The target is a myosin N-terminal SH3-like domain-containing protein from Rhabditida.

Target sequence: MDHEKDPGWQFLRQSQAQLLAATTKKFDSKKNVWIPDNEEGFVAAEIKSTKGDQVTVVTAKGVEKVLKKDETQQMNPPKFEKTEDMANLTFLNDASVLHNLKQRYFSMMIYTYSGLFCVVINPYKRLPIYTESVCKMFIGRRRNEMPPHLFAVSDEAYRNMVNGE

Starting binder: GSNRKLSEKQMRKFLRILIKKLFPGVDLSEEEEEEIVDELVERIQNYRNGDFSDFDDFEIYSDFGDLFNVAFVFFIYFEIVLR

Structure prediction before any mutation:
């Protein structure tokens, strides 16, 4: 109903305004890649040129590097960077998984599905996502109808148990 | 109010289903699975009795480092669903 009015909802699902902004960003999947970084694990870079099996890339800070093509990882469009189930990523790789989890965590969305898995990241603070109001949102709902939450996993297991699993 | 409670047998059945959903593709022995179920039952029962002394064990991770949060979430779910 009015899920968006619940104080916990902002920690469960990306706002429509944020998703729209991400969807309208220009993105070229052939030019935008992840490259290794000693500090961040992976950083975004744009391919400037390709010569044989080598690519010249530039990072957001303007740093140019020459790498082998197989040292880069494909980047998903921005509309997928906070996707609720990483099995839905167009390009499933270590950099994209890490980026998706980081972007959700920055918004304190601590639950993310990866196919059958439910990934949980400890927020080290109390979030208002364990209230009766939030729990009731998930009762009787399919897992893909609601944002990731252990309440969804619990309700599915309970229904399986009751219905003769 | 209604006093609908799962029997311990039903609780353990539910928890076994949950474990399979949380750790798909993980080959747990029957002994390993029962050990996890026993811990979850104990934590849930403690919470029902108002004993949250082990709640702050967030810093202690086993091979199933998310188990401590899982017991609390299931406690809340059960308290709401079974009302």
């Amino acid at each position: 109903m009015d899920h968006e009015k619940d104080p916990g909802w902002q920690f469960l699902r990306q706002s429509q305004a944020q998703l729209l902004a991400a969807t309208t960003k220009k993105f070229d999947s052939k030019k935008n890649v992840w490259i290794p970084d000693n500090e961040e694990g992976f950083v975004a870079a744009e391919i400037k040129s390709t010569k044989g099996d080598q690519v010249t890339v530039v990072t957001a800070k303007g740093v140019e590097k020459v790498l082998k093509k197989d040292e880069t990882q494909q980047m998903n469009p921005p509309k997928f960077e906070k996707t609720e189930d990483m099995a839905n990523l167009t390009f499933l790789n270590d950099a994209s998984v890490l980026h998706n989890l980081k972007q959700r965590y920055f918004s304190m969305m601590i639950y993310t599905y990866s196919g059958l898995f439910c990934v949980v990241i400890n927020p080290y603070k109390r979030l208002p996502i364990y209230t009766e109001s939030v729990c009731k949102m998930f009762i009787g709902r399919r897992r893909n109808e609601m944002p990731p939450h252990l309440f969804a996993v619990s309700d599915e297991a309970y229904r399986n148990m009751v219905n003769g699993e | 109010g209604s006093n609908r409670k799962l029997s311990e047998k039903q609780m353990r059945k539910f928890l076994r289903i949950l474990i399979k959903k949380l750790f798909p593709g993980v080959d747990l022995s029957e002994e390993e699975e029962e050990e996890i179920v026993d811990e979850l039952v104990e934590r849930i029962q403690n919470y029902r009795n108002g004993d949250f002394s082990d709640f702050d064990d967030f810093e202690i991770y086993s091979d199933f480092g998310d188990l401590f949060n899982v017991a609390f979430v299931f406690f809340i779910y059960f308290e709401i669903v079974l009302r």

All structures and outcomes here are computed predictions, and none has been confirmed by experiment.

Round 1 tests V73Q in helix 4 of the binder, where valine rests against target Y130, L150 and F151. Predicted binding is about the same, so the starting design remains the incumbent, the best so far and the base for the next mutation. Glutamine keeps the F151 contact and hydrogen-bonds to target S154, which may offset the lost nonpolar packing.

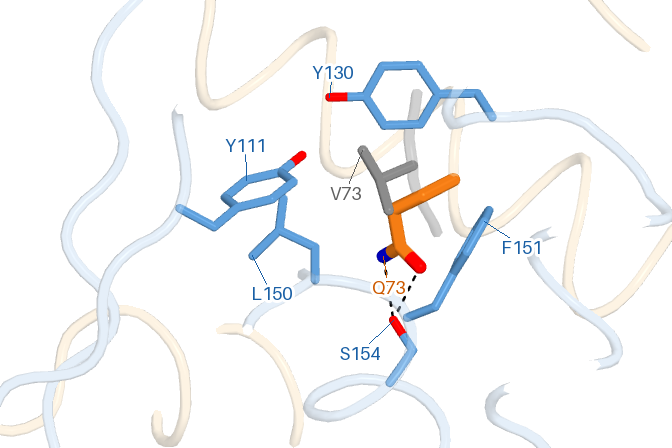
V73Q, with the old side chain in gray, the new one in orange and target residues, including Y130, L150, F151 and S154, in blue. Here and below, any dashes link polar atoms that lie close in one sampled model; some don't hold up in repeat predictions, and the text doesn't count them.

Round 2 combines I17N/F72D/V73L. In helix 1, I17 lies against target A157, N160 and M161; in helix 4, F72 shares target Y130 with V73. The design ranks far worse and has no reliable predicted pose. Making two nonpolar contacts polar is a plausible cause, though no single mutation can be blamed.

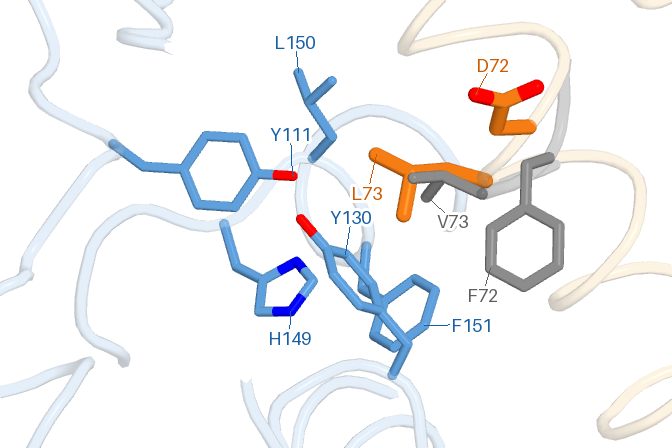
V73L and F72D near target Y130, L150 and F151.

Round 3 makes R83K at the binder's C-terminus, where arginine forms a salt bridge with target E132. Computed binding hardly moves, and arginine stays. Lysine makes the same bridge, suggesting that either positive side chain serves.

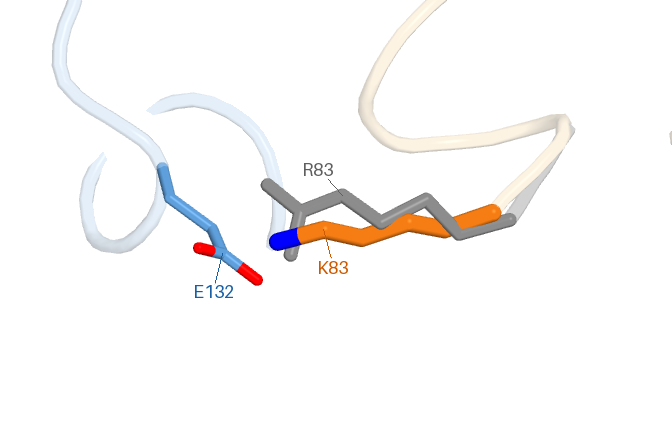
R83K beside target E132.

Round 4 tries L18E/F58M/I80V. L18 in helix 1 contacts target V153 and A157, F58 in helix 3 grazes target N122, and I80 in helix 4 meets target E132, C135 and K136. Predicted binding is weaker, and the binder cannot be placed with confidence. A charge facing nonpolar V153 and A157 could be costly, as could shortening I80.

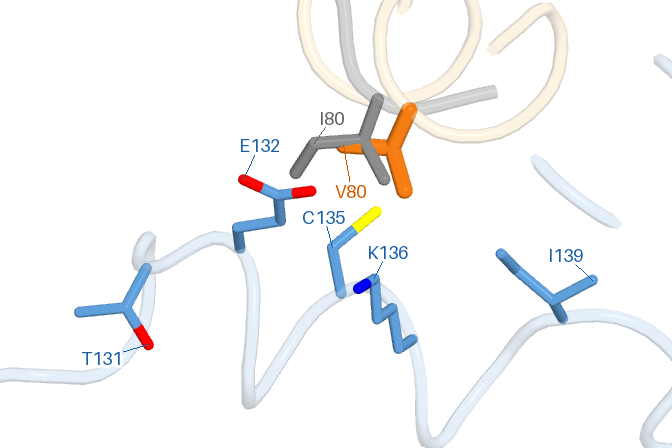
I80V with target E132, C135, K136 and I139.

Round 5 brings L18V/Y61L/V73M. L18 and V73 occupy the nonpolar sites already described, while Y61 in helix 3 brushes target N122 and Y124. The design ranks level with the incumbent, which stays. In a shifted pose, M73 keeps valine's partners, but V18 and L61 have no stable contact. Helix 1 loses packing on target A157 and M161, perhaps balanced by new contacts at target K125 and Y130.

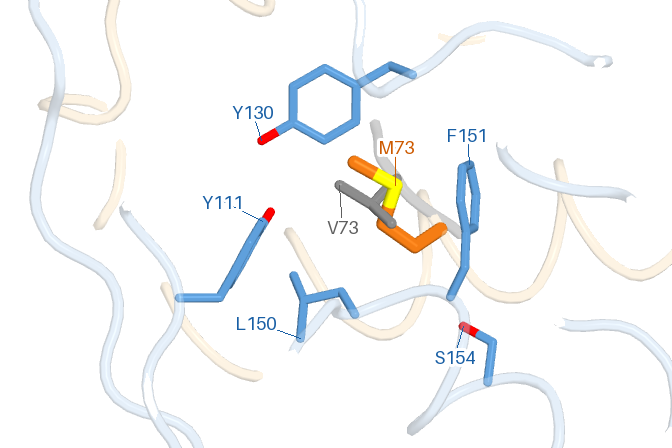
V73M among target Y130, L150 and F151.

Round 6 tests V81I in helix 4, where valine touches target I139 and Y158. The mutation is expected neither to help nor to hurt and is not kept. Isoleucine reaches the same two residues, so its extra carbon appears to add little.

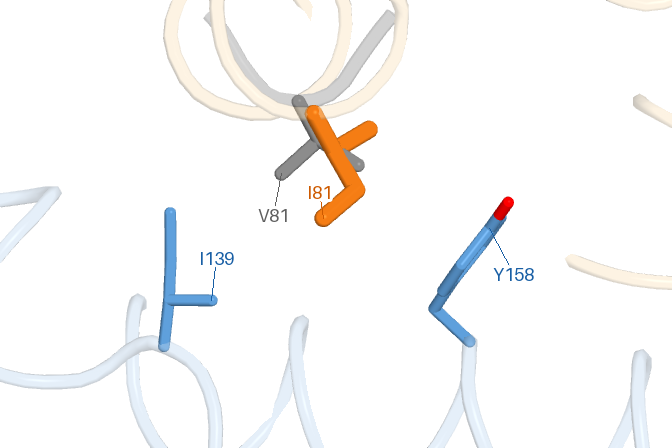
V81I next to target I139 and Y158.

Round 7 combines K21Q/Y77F/R83Q. K21 in helix 1 forms a salt bridge with target E156, as R83 does with E132. Y77 in helix 4 nestles among target C135, F151, S154, D155 and Y158 and hydrogen-bonds to D155. Computed binding goes down, with no dependable pose. The new side chains cannot make the two salt bridges or that hydrogen bond, and any of these losses might be responsible.

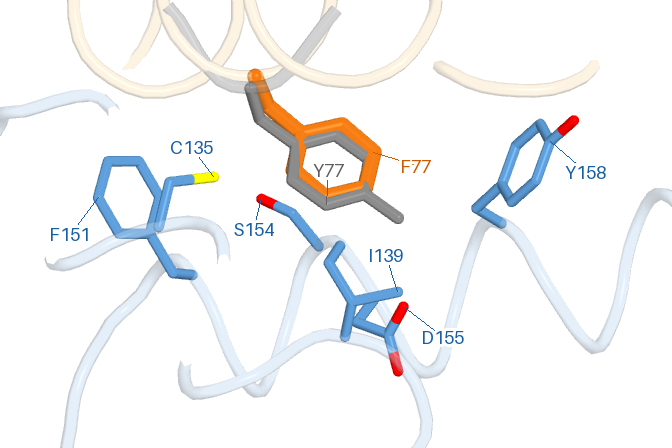
Y77F among target C135, F151, D155 and Y158.

Round 8 makes V70Y in helix 4, where valine only just reaches target L150. Predicted binding is stronger, and this design becomes the incumbent. Tyrosine lies against target V120 and L150, although binder F74 eases away from target S154. The larger ring probably spans a gap to nonpolar surface that valine leaves open.

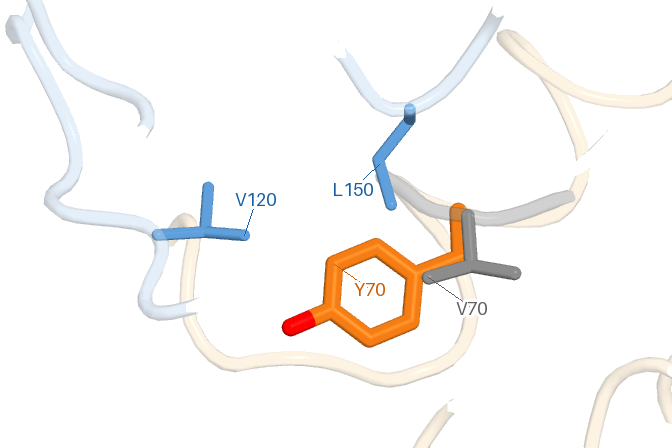
V70Y with target V120 and L150.

Round 9 tries L22A in helix 1, replacing a leucine that leans on target V153. The result is expected to be a weaker binder than the V70Y incumbent. Alanine loses V153 and merely grazes target C118, suggesting that a methyl group is too small for this site.

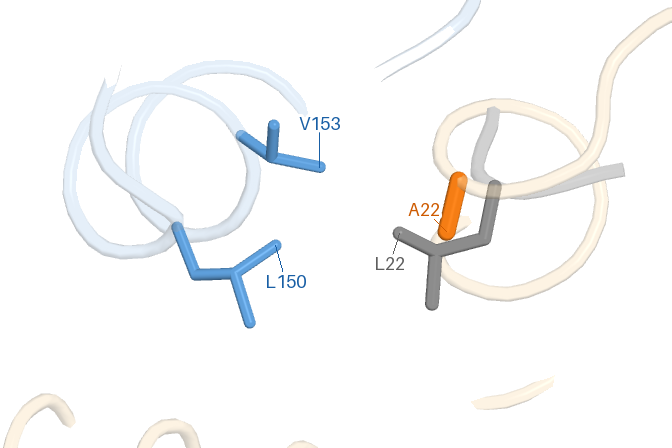
L22A near target L150 and V153.

Round 10 introduces I17Y/I76R/Y77F. I17 covers target A157, N160 and M161, I76 in helix 4 touches target F151, and Y77 supplies the hydrogen bond to target D155. The combination ranks worse. The pose shifts, leaving Y17 with only M161, while R76 keeps F151 and hydrogen-bonds to the backbone of target Y130. F77 preserves the ring's packing without the hydrogen bond. That loss and the thinner contact along helix 1 may outweigh the gains.

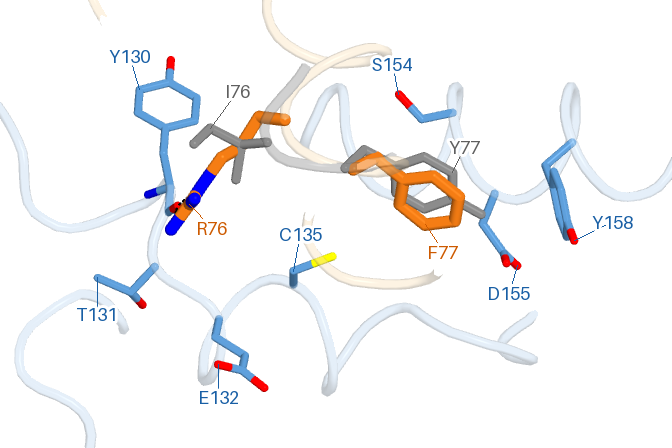
Y77F and I76R with target Y130, C135, D155 and Y158.

Round 11 tests Y61P/Y77F/R83Q. Y61 has no stable partner in this incumbent, whereas Y77 and R83 pair with target D155 and E132. Computed binding falls sharply, and no trustworthy pose emerges. Proline lacks the backbone NH that a helix uses for hydrogen bonding, so it may disturb helix 3 on top of the lost polar interactions.

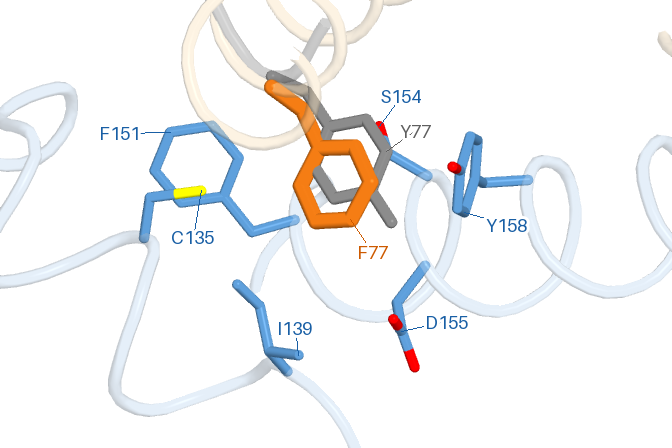
Y77F surrounded by target F151, S154, D155 and Y158.

Round 12 makes F14W/L22F/V73F. F14 in helix 1 sits on target S154, A157 and Y158, L22 on target V153, and V73 on target Y130, L150 and F151. Predicted binding is essentially unchanged, and the incumbent stays. The binder shifts: W14 has no lasting contact, F22 meets A157, and F73 keeps valine's partners. New hydrogen bonds from binder Y47 to the target backbone at Y130 and E132 may compensate for losses along helix 1.

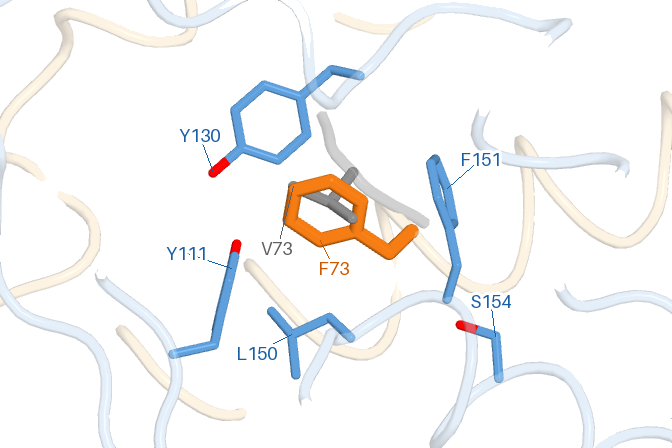
V73F beside target Y130, L150 and F151.

Round 13 combines L22Q/I60Y/F64Y. L22 touches target V153, I60 in helix 3 skims target N122, and the loop residue F64 has no consistent contact. Together the mutations are expected to hurt. Q22 retains V153 and hydrogen-bonds to the backbone of target C118, while neither tyrosine gains a partner. The contacts do not explain the decline, though the cost of burying a polar amide at position 22 is one possibility.

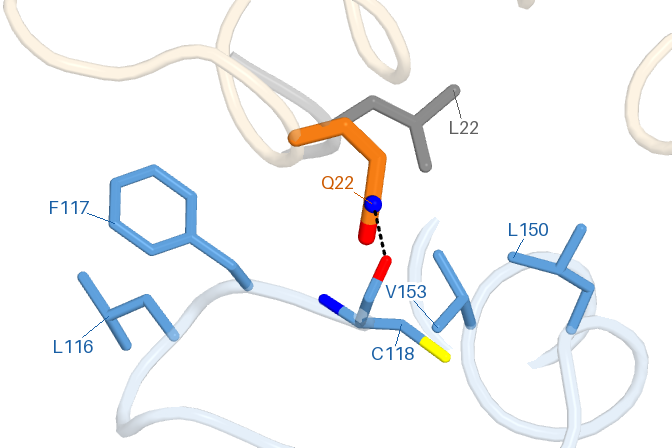
L22Q with target C118, L150 and V153.

Round 14 tries F64P, replacing the same unengaged loop phenylalanine. Computed binding goes up, and the incumbent now carries F64P/V70Y. Proline settles against target V120, which binder Y70 gives up, and binder Y61 gains target P123 and Y130. Proline restricts the backbone and may hold the loop in a shape that brings this region onto the target.

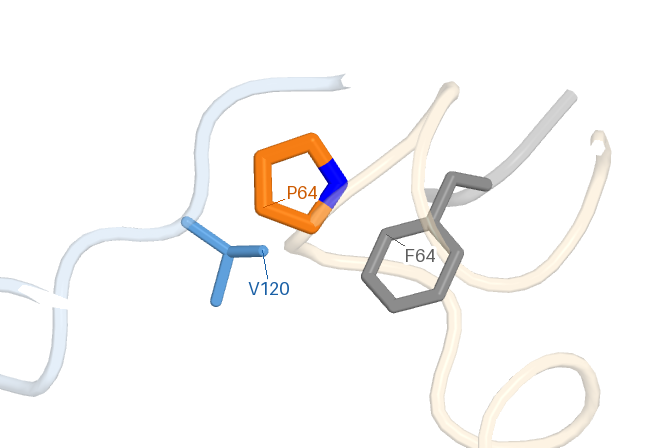
F64P near target V120, with the old binder laid onto the new pose.

Round 15 tests F74Y in helix 4, where phenylalanine makes only glancing contact with target S154. Predicted binding is far weaker. Tyrosine lightly touches target L150 and S154, and binder Y61 loses target P123 and Y130. These changes do not readily explain so large an effect; the added hydroxyl may lack room or a hydrogen-bond partner.

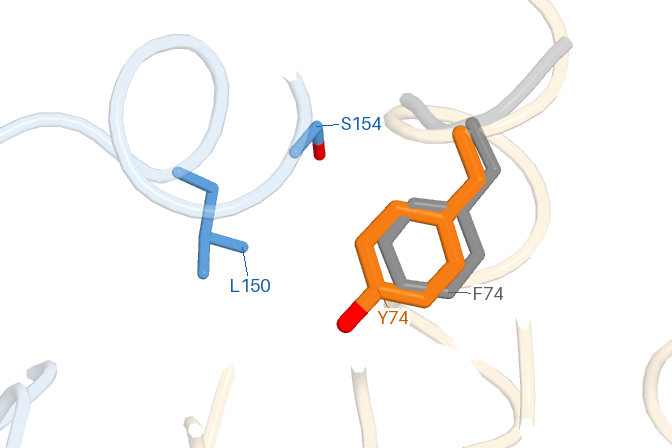
F74Y beside target L150 and S154.

Round 16 makes Y77W. Here tyrosine contacts target C135, I139, F151, S154, D155 and Y158, still hydrogen-bonding to D155. The design ranks worse. Tryptophan keeps most of the packing but loses I139 and the hydrogen bond, and binder V81 parts from Y158. This single mutation suggests that the site prefers tyrosine's shape and hydroxyl, in keeping with the combinations containing Y77F.

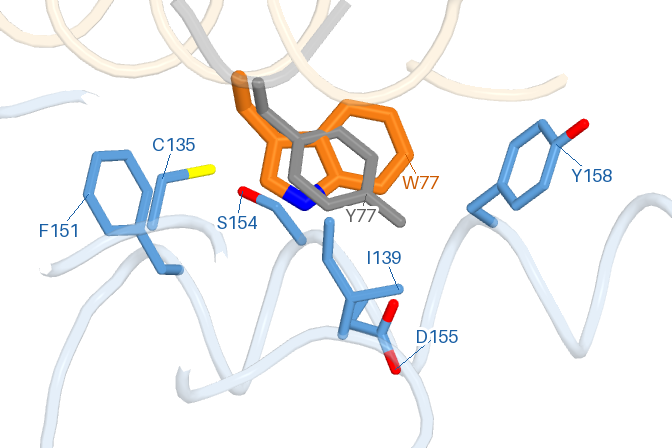
Y77W among target I139, F151, D155 and Y158.

Round 17 tries S62T in helix 3, where serine brushes target N122. Computed binding holds steady, and serine is retained. Threonine touches N122 just as lightly, so its extra methyl group seems to find nothing to pack against.

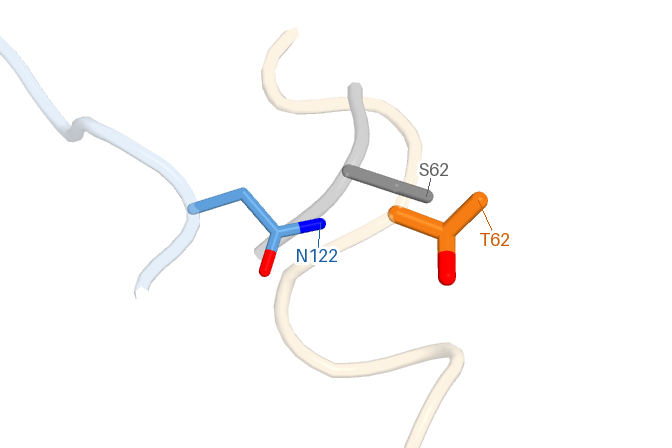
S62T next to target N122.

Round 18 combines I60V/F74V/V81L. I60 now rests on target Y130, F74 grazes target S154, and V81 contacts target I139 and Y158. This design is expected to be a stronger binder and becomes the incumbent. V60 has no stable contact, while V74 and L81 keep their predecessors' partners. Elsewhere, binder K21, F58 and F78 gain target V153, R126 and Y158, respectively, and binder Y61 leaves target P123 and Y130. The altered side-chain sizes may let the helices settle more closely, but the credit belongs to the three mutations together.

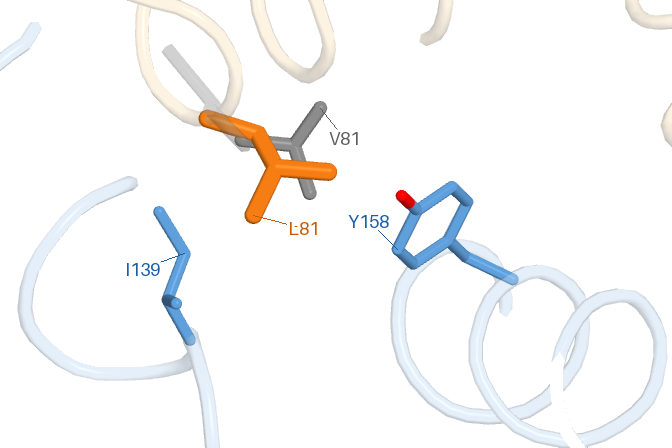
V81L with target I139 and Y158.

The best design overall carries I60V/F64P/V70Y/F74V/V81L. It ranks far better than the start, and its interface is predicted with confidence.

Final binder: GSNRKLSEKQMRKFLRILIKKLFPGVDLSEEEEEEIVDELVERIQNYRNGDFSDFDDFEVYSDPGDLFNYAFVVFIYFEILLR

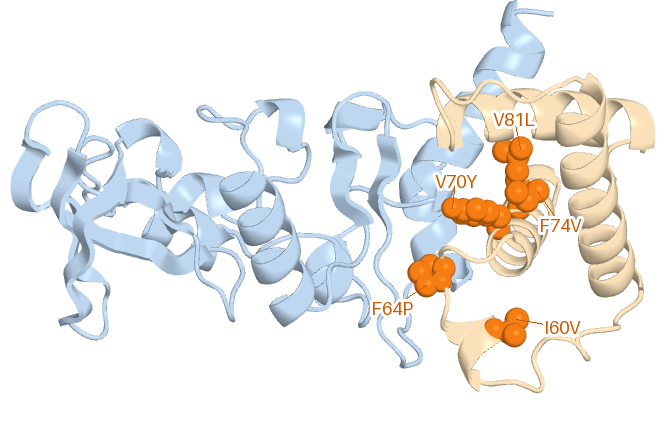
The whole final complex, with the target in pale blue, the binder in pale orange and side chains that differ from the start as orange spheres.

The predictions favor a binder that covers the target's helical surface from L150 to M161 with mostly nonpolar side chains. From helix 1, F14, I17 and L18 supply that packing, leucine suits position 22, and K21 pairs with target E156. In helix 4, tyrosine is preferred at 77, where it both packs and hydrogen-bonds to target D155, and at 70, where it reaches target L150. Aliphatic residues at 76, 80 and 81 between them cover target C135, I139, F151 and Y158. In the loop, proline at 64 fits against target I110, V120, N122 and P123. Position 73 tolerates varied side chains, and either arginine or lysine at 83 can pair with target E132.

The clearest things to avoid are alanine at 22, tyrosine at 74 and tryptophan at 77, each of which lowers predicted binding on its own. With less certainty, because the mutations come in groups, the predictions also disfavor polar or charged replacements at 17, 18, 22 and 72, proline within helix 3, and removal of the Y77 hydroxyl or the salt bridges.